# Changing a minibinder against an Actinomycetota DNA-binding protein

The target is a DNA-binding protein from Actinomycetota, or possibly one domain of it.

Target sequence: MADGTEQSSEPIDHFPKGTGRPAAGAFFAAGYRSLNELAGASESELAALHGVGPKALRIAKEALAERGLGLRP

Starting binder: SPPLSPDEREDLLFFLRSVGAGMREAGAAESNIEDVRRAIAARAAGRALPIEEGLEEMEAILRYEMGFDEEEIEEITRFVLAEIRRELAA

A model of the two together, with the target as the first chain:
């Protein structure tokens, strides 16, 4: 009965443009449900997640930096 | 369906390599590259994969299975076409 196409529930809607669906999904599966929740996460641990590539990490770091936040090296 | 000829197999392998190179240039994860190559190979199993059809399959997988945005898909497609053009001119 449920329409599984609701946009607000999709991981990609909670991360910056350009993050990509594979990386956004990986962040959700690892327990990060928004950009701000990535703050302080280990960059090397995020890079090891299936589907998280250099582009997604660069975008996350740039967006966090705009908010005065960052990933842990 | 008939098995792939040696030339058809080599064409498929070159195409898969080009897809990976284009995805890597676009910043995709290596795990995504492996998934896409596997999906293309599975769709081509037992059949020749002409360039136009291969590009259509690649773009569909990138868009609908992997969720790449249109700008990323265009960048990857342009890279793959450049690789193919280079190979044909050699």
């Amino acid at each position: 009965m449920a329409d599984g196409t609701e946009q607000s529930s999709e991981p990609i809607d909670h991360f910056p443009k350009g993050t990509g669906r594979p990386a956004a999904g990986a962040f959700f599966a690892a327990g990060y449900r928004s950009l701000n929740e990535l703050a302080g996460a280990s960059e090397s641990e995020l890079a090891a997640l299936h589907g998280v590539g250099p582009k997604a990490l660069r975008i996350a770091k740039e967006a966090l930096a705009e908010r005065g936040l960052g990933l842990r090296p | 369906s008939p098995p792939l000829s040696p030339d058809e197999r080599e064409d498929l392998l070159f195409f898969l390599r080009s897809v990976g190179a284009g995805m890597r240039e676009a910043g995709a994860a290596e795990s995504n590259i492996e998934d896409v190559r596997r999906a293309i190979a599975a769709r081509a199993a037992g059949r020749a994969l002409p360039i136009e059809e291969g590009l259509e399959e690649m773009e569909a997988i990138l868009r609908y299975e992997m969720g790449f945005d249109e700008e990323e898909i265009e960048e990857i497609t342009r890279f793959v076409l450049a690789e193919i053009r280079r190979e044909l001119a050699a």

Every structure and effect on binding here is a computed estimate, presumably reasonable but not measured.

## 1. A28L/D69E

Binder loop residue A28 grazes target G53 and P54, while D69 has no lasting contact. What happens when they become leucine and glutamate?

Result: The pair is predicted to stabilize the complex and becomes the reference, the design that later mutants build on and are compared with. L28 brushes target G53 and K55, and E69 brushes target K17. The binder shifts, so its E65 and M66 form backbone hydrogen bonds with target R21 and its F68 meets target G18. This seating may explain the gain, though neither change is isolated.

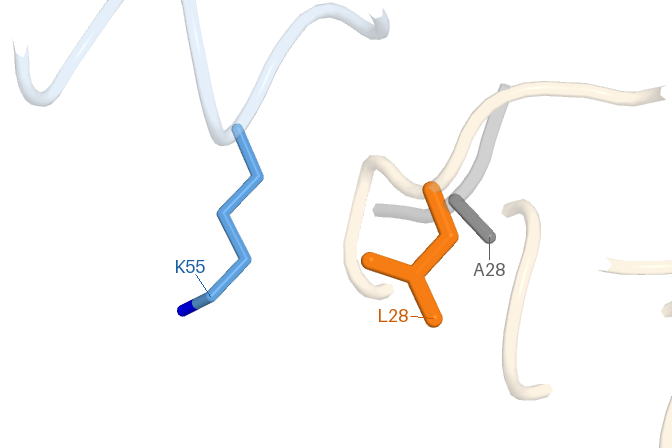
A28L near target K55, with the old side chain gray, the new one orange and the target blue. Dashes in these pictures mark polar contacts in a single prediction; the text counts only contacts that most of the models share.

## 2. D35E

Binder D35, in helix 2, originally hydrogen-bonds to target H50 but has no regular partner in the reference. How does a longer acid fare?

Result: D35E is predicted to destabilize the complex and is dropped. Glutamate finds no partner either, so the contacts leave this unexplained.

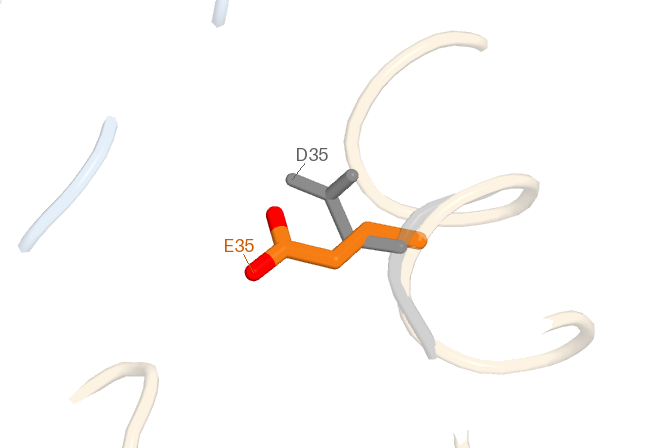
D35E, with no target residue close enough to show.

## 3. A29S

Binder loop residue A29 rests against target G51. What does adding a hydroxyl do?

Result: Predicted stability is about the same, and alanine stays. Serine keeps the G51 contact, probably because it is small, although binder N32 loses its packing against target P22.

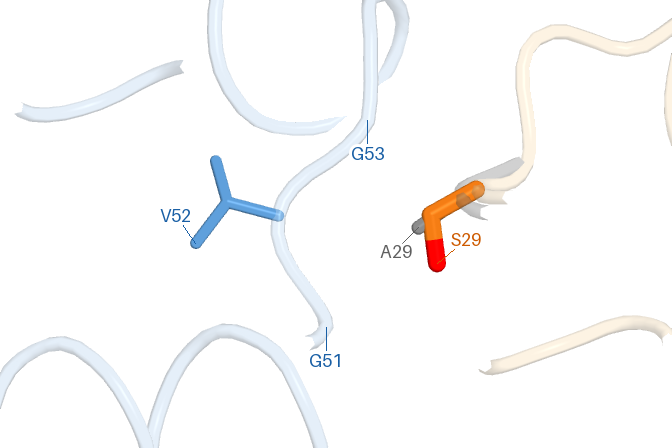
A29S beside target G51, V52 and G53.

## 4. E72D

In helix 4, binder E72 lies against target G18. What if this acid is one carbon shorter?

Result: The change is predicted to stabilize the complex and joins the reference. D72 trades the G18 contact for a salt bridge with target K55, plausibly a better use of its negative charge.

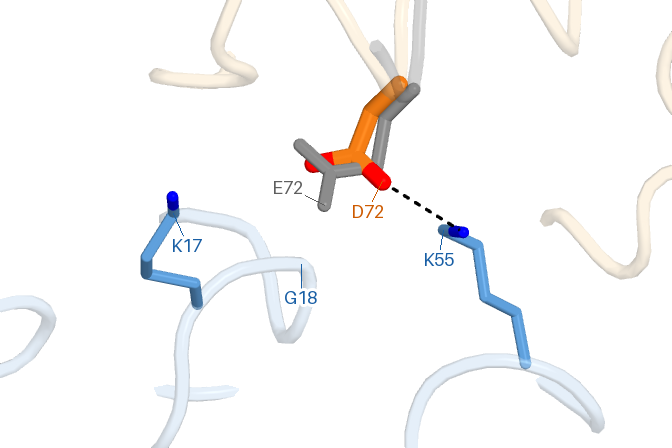
E72D with target K17, G18 and K55.

## 5. A29V

Can branched valine replace binder A29 against target G51?

Result: Valine is predicted to destabilize the complex greatly, and is discarded. No reliable binding arrangement emerges, perhaps because the extra methyl groups crowd the target backbone.

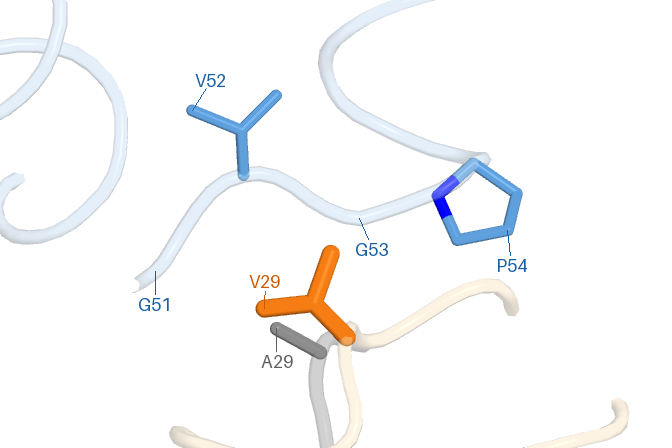
A29V overlaid on the reference pose, near target G51 to P54.

## 6. A29L/S31R/E65D

Binder A29 and S31 touch target G51 and H50 respectively, and binder E65 has a backbone hydrogen bond to target R21. What follows from enlarging the first two and shortening the third?

Result: The trio is predicted to destabilize the complex severely, so the reference stands. The binder's placement becomes uncertain. Crowding near target G51 is possible, but this mutant cannot separate the three effects.

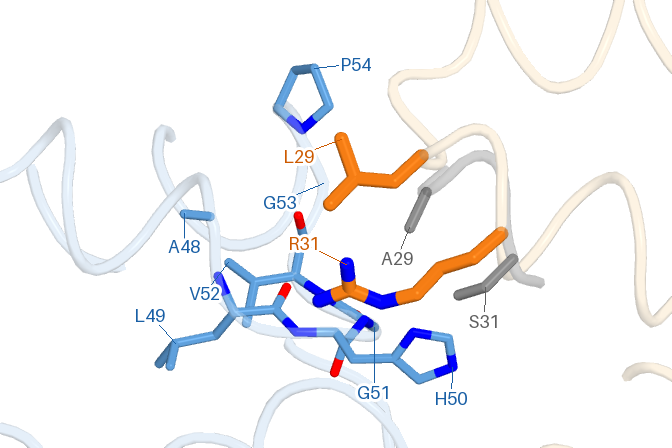
A29L/S31R overlaid on the reference pose, along target A48 to P54.

## 7. A29L

What does leucine do alone, replacing binder A29 at target G51?

Result: It too is predicted to destabilize the complex severely, with no dependable pose, and is set aside. Leucine's bulk could therefore account for the previous result, though that does not clear the other two changes.

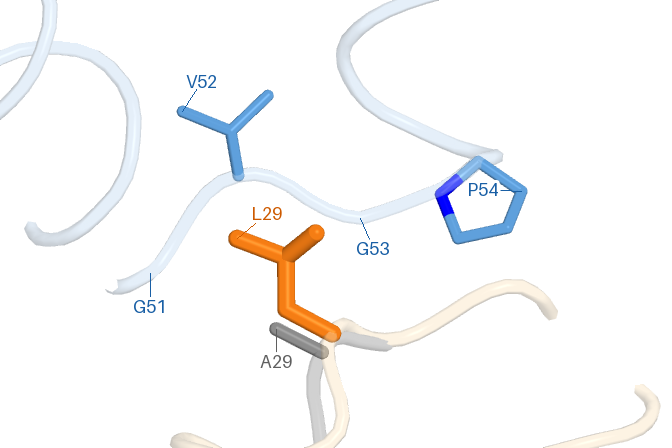
A29L overlaid on the reference pose, near target G51 to P54.

## 8. M66Q

Binder M66, in helix 3, shares a backbone hydrogen bond with target R21 and leans on target P22. Can similarly sized, polar glutamine substitute?

Result: M66Q is predicted to strongly destabilize the complex, and methionine stays. Both contacts survive, so they do not explain the loss. Proline's nonpolar ring may simply favor methionine over an amide that is costly to bury.

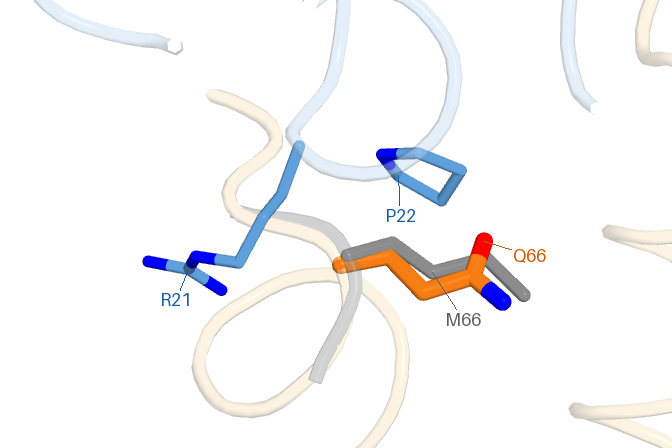
M66Q beside target R21 and P22.

## 9. F68I

Binder loop residue F68 covers target G18, G20 and K55. What happens when a branched chain replaces its ring?

Result: Isoleucine is predicted to destabilize the complex and is not kept. It contacts target P22 instead. Binder E69 gains packing and a hydrogen bond at target G18, but binder Y64, E65 and M66 lose their backbone hydrogen bonds to target R21. A flat ring against the glycines may hold this segment in register.

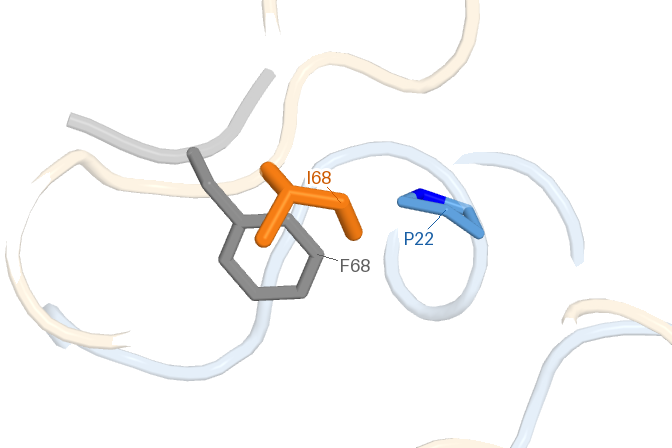
F68I near target P22, with the old binder overlaid on the new pose.

## 10. F68Y

How does tyrosine compare with binder F68 over target G18, G20 and K55?

Result: F68Y is predicted to stabilize the complex and is carried forward. The ring still lies on both glycines, whose lack of side chains lets it approach the backbone. No new hydrogen bond appears, so the hydroxyl's benefit is unexplained.

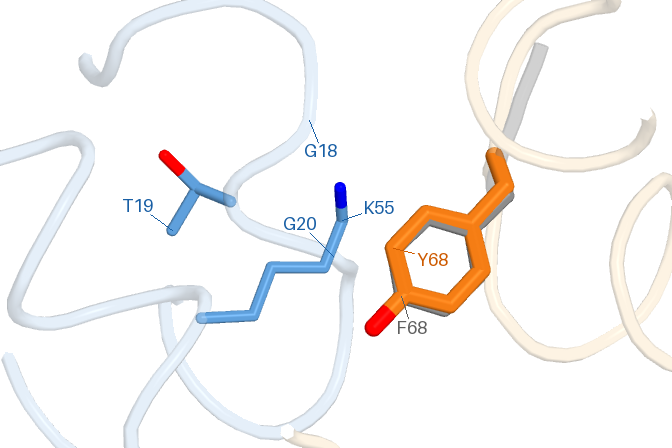
F68Y with target G18, T19, G20 and K55.

## 11. G67E

Binder loop residue G67 only skims target I12 and R21. What does an acidic side chain do here?

Result: The complex is predicted to be about as stable as before, and glycine remains. E67 touches both residues and forms a salt bridge with R21. However, binder Y64 and E65 lose their backbone bonds to that arginine, and binder Y68 leaves target G18. Gains and losses may cancel.

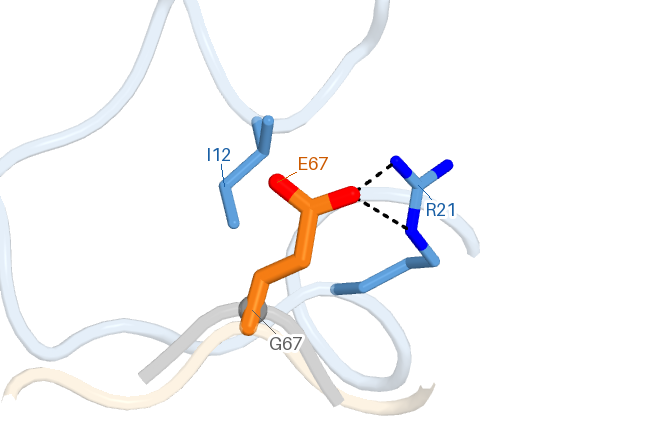
G67E beside target I12 and R21.

## 12. I51R/E56R/E71D

Binder I51 and E56 in helix 3, and E71 in helix 4, have no persistent contact with the target. Does changing them matter?

Result: Together they are predicted to stabilize the complex, giving a new reference. None of the new residues engages the target steadily either. Reduced negative charge or an effect on the binder's fold might contribute, but the contacts offer no explanation.

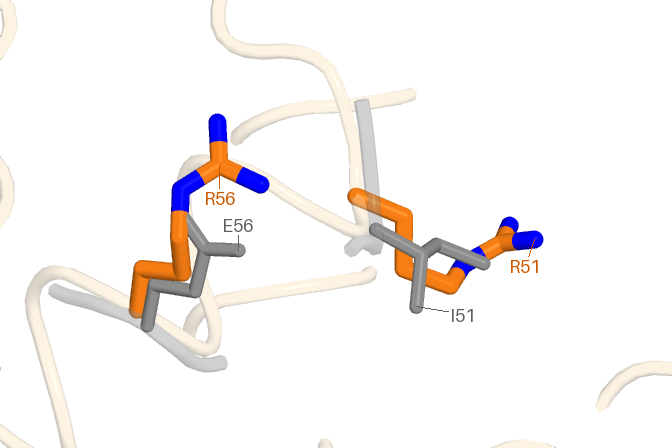
I51R/E56R, with no target residue close enough to show.

## 13. S31E/Y64K/Y68F

Binder S31 touches target H50 and hydrogen-bonds to the backbone of target G51. Binder Y64 has a backbone bond to target R21, and binder Y68 now covers target G18, G20 and K55. What if all three change?

Result: This combination is predicted to destabilize the complex substantially and is dropped. E31 touches and hydrogen-bonds to H50 but loses the G51 bond, while K64 and F68 retain their predecessors' contacts. Undoing F68Y probably costs something, and the lost bond may add to it.

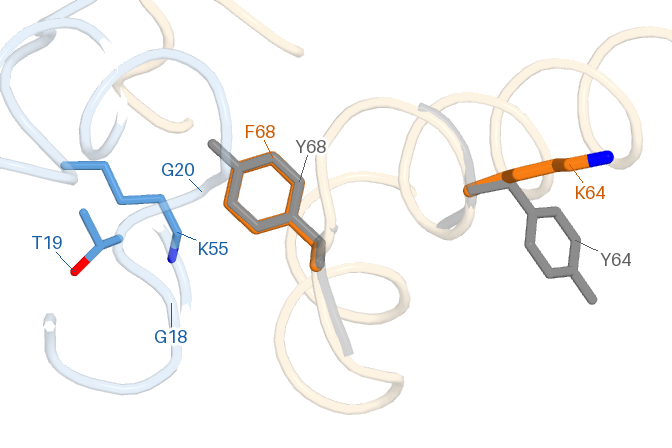
Y64K/Y68F with target G18, T19, G20 and K55.

## 14. A29Y/E65R/M66R

Binder A29 meets target G51, while binder E65 and M66 bond through their backbones to target R21, with M66 also touching target P22. How do a tyrosine and two arginines fare?

Result: The mutant is predicted to destabilize the complex, leaving the reference in place. It docks differently, with Y29 against target E43, S44, A47 and L57. R65 grazes target H50, and R66 hydrogen-bonds to target A47, A48, H50 and G51. These contacts apparently do not make up for the old arrangement.

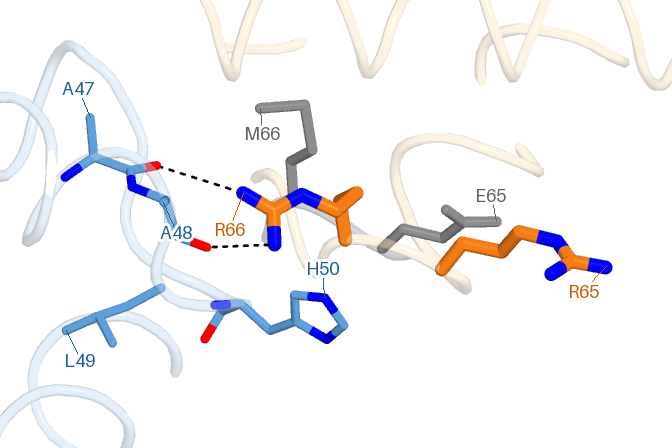
E65R/M66R near target A47 to H50, with the old binder overlaid on the new pose.

## 15. A29P

What about compact, rigid proline where binder A29 meets target G51?

Result: Proline is predicted to destabilize the complex sharply and is rejected. It touches target G51, V52 and G53, but its ring may crowd them or strain the binder loop.

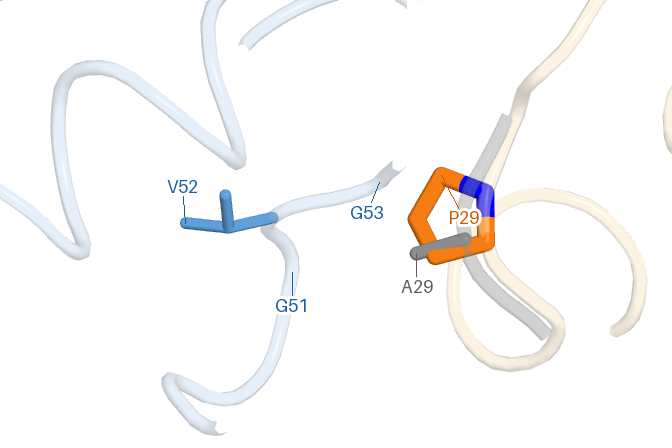
A29P beside target G51, V52 and G53.

## 16. A29D/S31Y

Binder A29 sits against target G51, and binder S31 bonds to that glycine's backbone while touching target H50. What do aspartate and tyrosine bring?

Result: The pair is predicted to destabilize the complex and is not adopted. D29 hydrogen-bonds to the G51 backbone and touches target G51 and V52. Y31 touches and hydrogen-bonds to H50 but gives up serine's bond. Partly burying a charge could be the cost, though either change may be responsible.

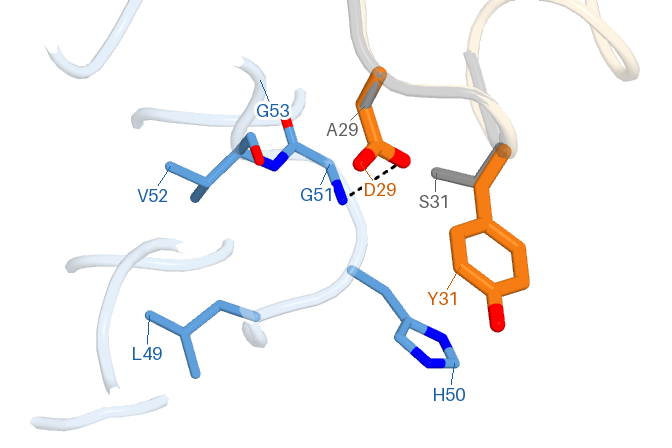
A29D/S31Y along target L49 to G53.

## 17. L28Q

Binder L28 makes only glancing contact with target G53 and K55. Does a polar replacement matter?

Result: L28Q is predicted to greatly destabilize the complex, so leucine stays. Glutamine skims target G53, P54 and K55. Elsewhere, binder Y68 loses its packing against target G18 and K55, as does binder E69 against target K17. Leucine may therefore help position the binder's other contact loop.

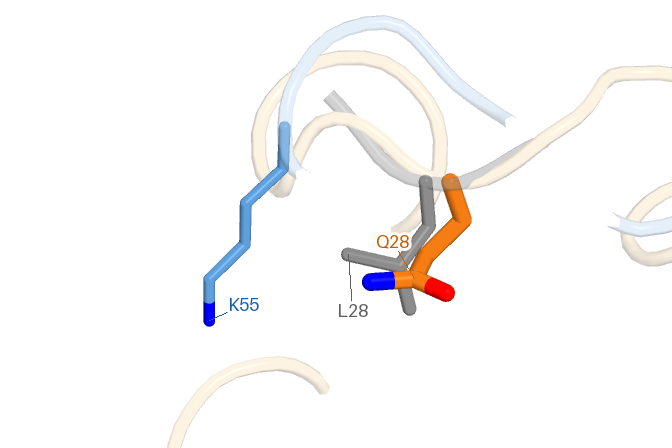
L28Q near target K55.

## 18. E65D/Y68H/E69D

Binder E65 has its backbone bond to target R21, Y68 covers target G18, G20 and K55, and E69 forms a salt bridge with target K17. What happens when all three shrink?

Result: The changes are predicted to destabilize the complex heavily and are discarded. No trustworthy pose is found. A smaller, more polar ring or shorter acids might fit less well, but their effects cannot be separated.

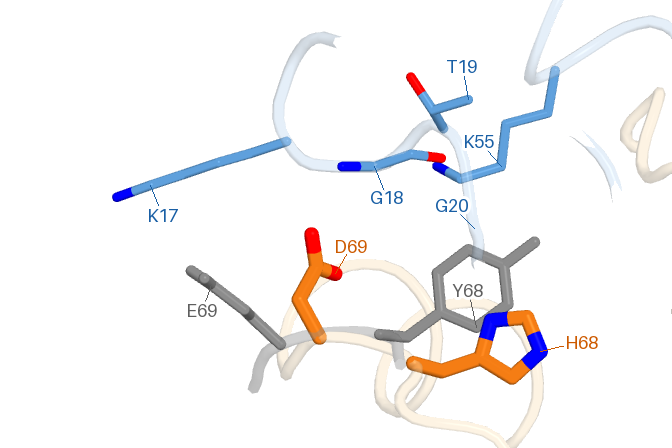
Y68H/E69D overlaid on the reference pose, near target K17 to G20 and K55.

## 19. A29F

How does an aromatic ring alone fare in place of binder A29 at target G51?

Result: Phenylalanine is predicted to strongly destabilize the complex, and alanine is retained. F29 spreads across target H50 to G53. Binder S31 swaps packing for a hydrogen bond at H50, and binder D72 gains a bond to the backbone of target G18. Despite these additions, the ring probably disturbs a close fit.

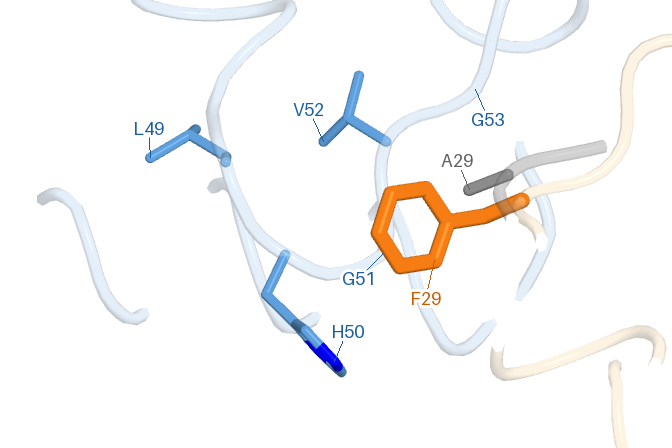
A29F along target L49 to G53.

## What this target wants from a binder

The best design is mutant 12, which carries A28L/I51R/E56R/F68Y/D69E/E71D/E72D. Together these changes are predicted to stabilize the complex greatly relative to the start, with a confidently modelled interface.

Final binder: SPPLSPDEREDLLFFLRSVGAGMREAGLAESNIEDVRRAIAARAAGRALPREEGLREMEAILRYEMGYEEDDIEEITRFVLAEIRRELAA

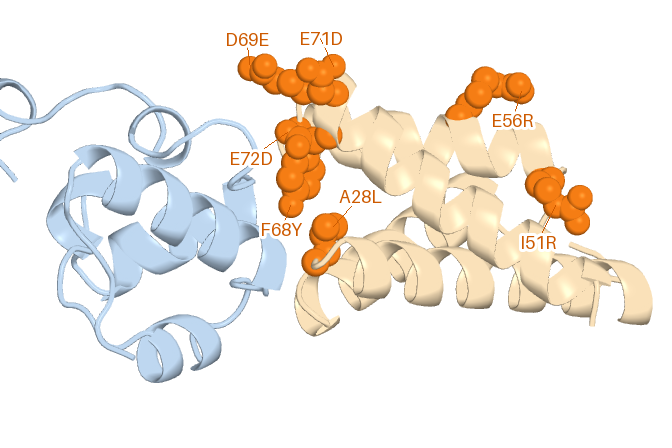
The final complex, with the target pale blue, the binder pale orange and side chains that differ from the start as orange spheres.

The predictions favor a close approach to the target's H50 to G53 loop. Binder position 29 needs a small side chain: serine is tolerated in place of alanine, but every mutant with anything larger fares worse. Nearby, binder S31 and N32 hydrogen-bond to the backbone of target G51, and binder G27 to that of target K55. Leucine is preferred over glutamine at binder position 28, despite its light contact.

Along target G18 to P22, the predictions favor backbone hydrogen bonds from binder residues 64 to 66 to target R21, nonpolar methionine at 66 against target P22, and a flat ring at 68, preferably tyrosine, over the glycines. Acids complete the modelled interface, with binder E69 pairing with target K17, and binder D72 and E75 with target K55.

The changes to avoid, on these predictions, are bulk or proline at binder position 29, glutamine at 28 or 66, and isoleucine at 68. Extra contacts alone are a poor guide, since several mutants gain them without any predicted benefit.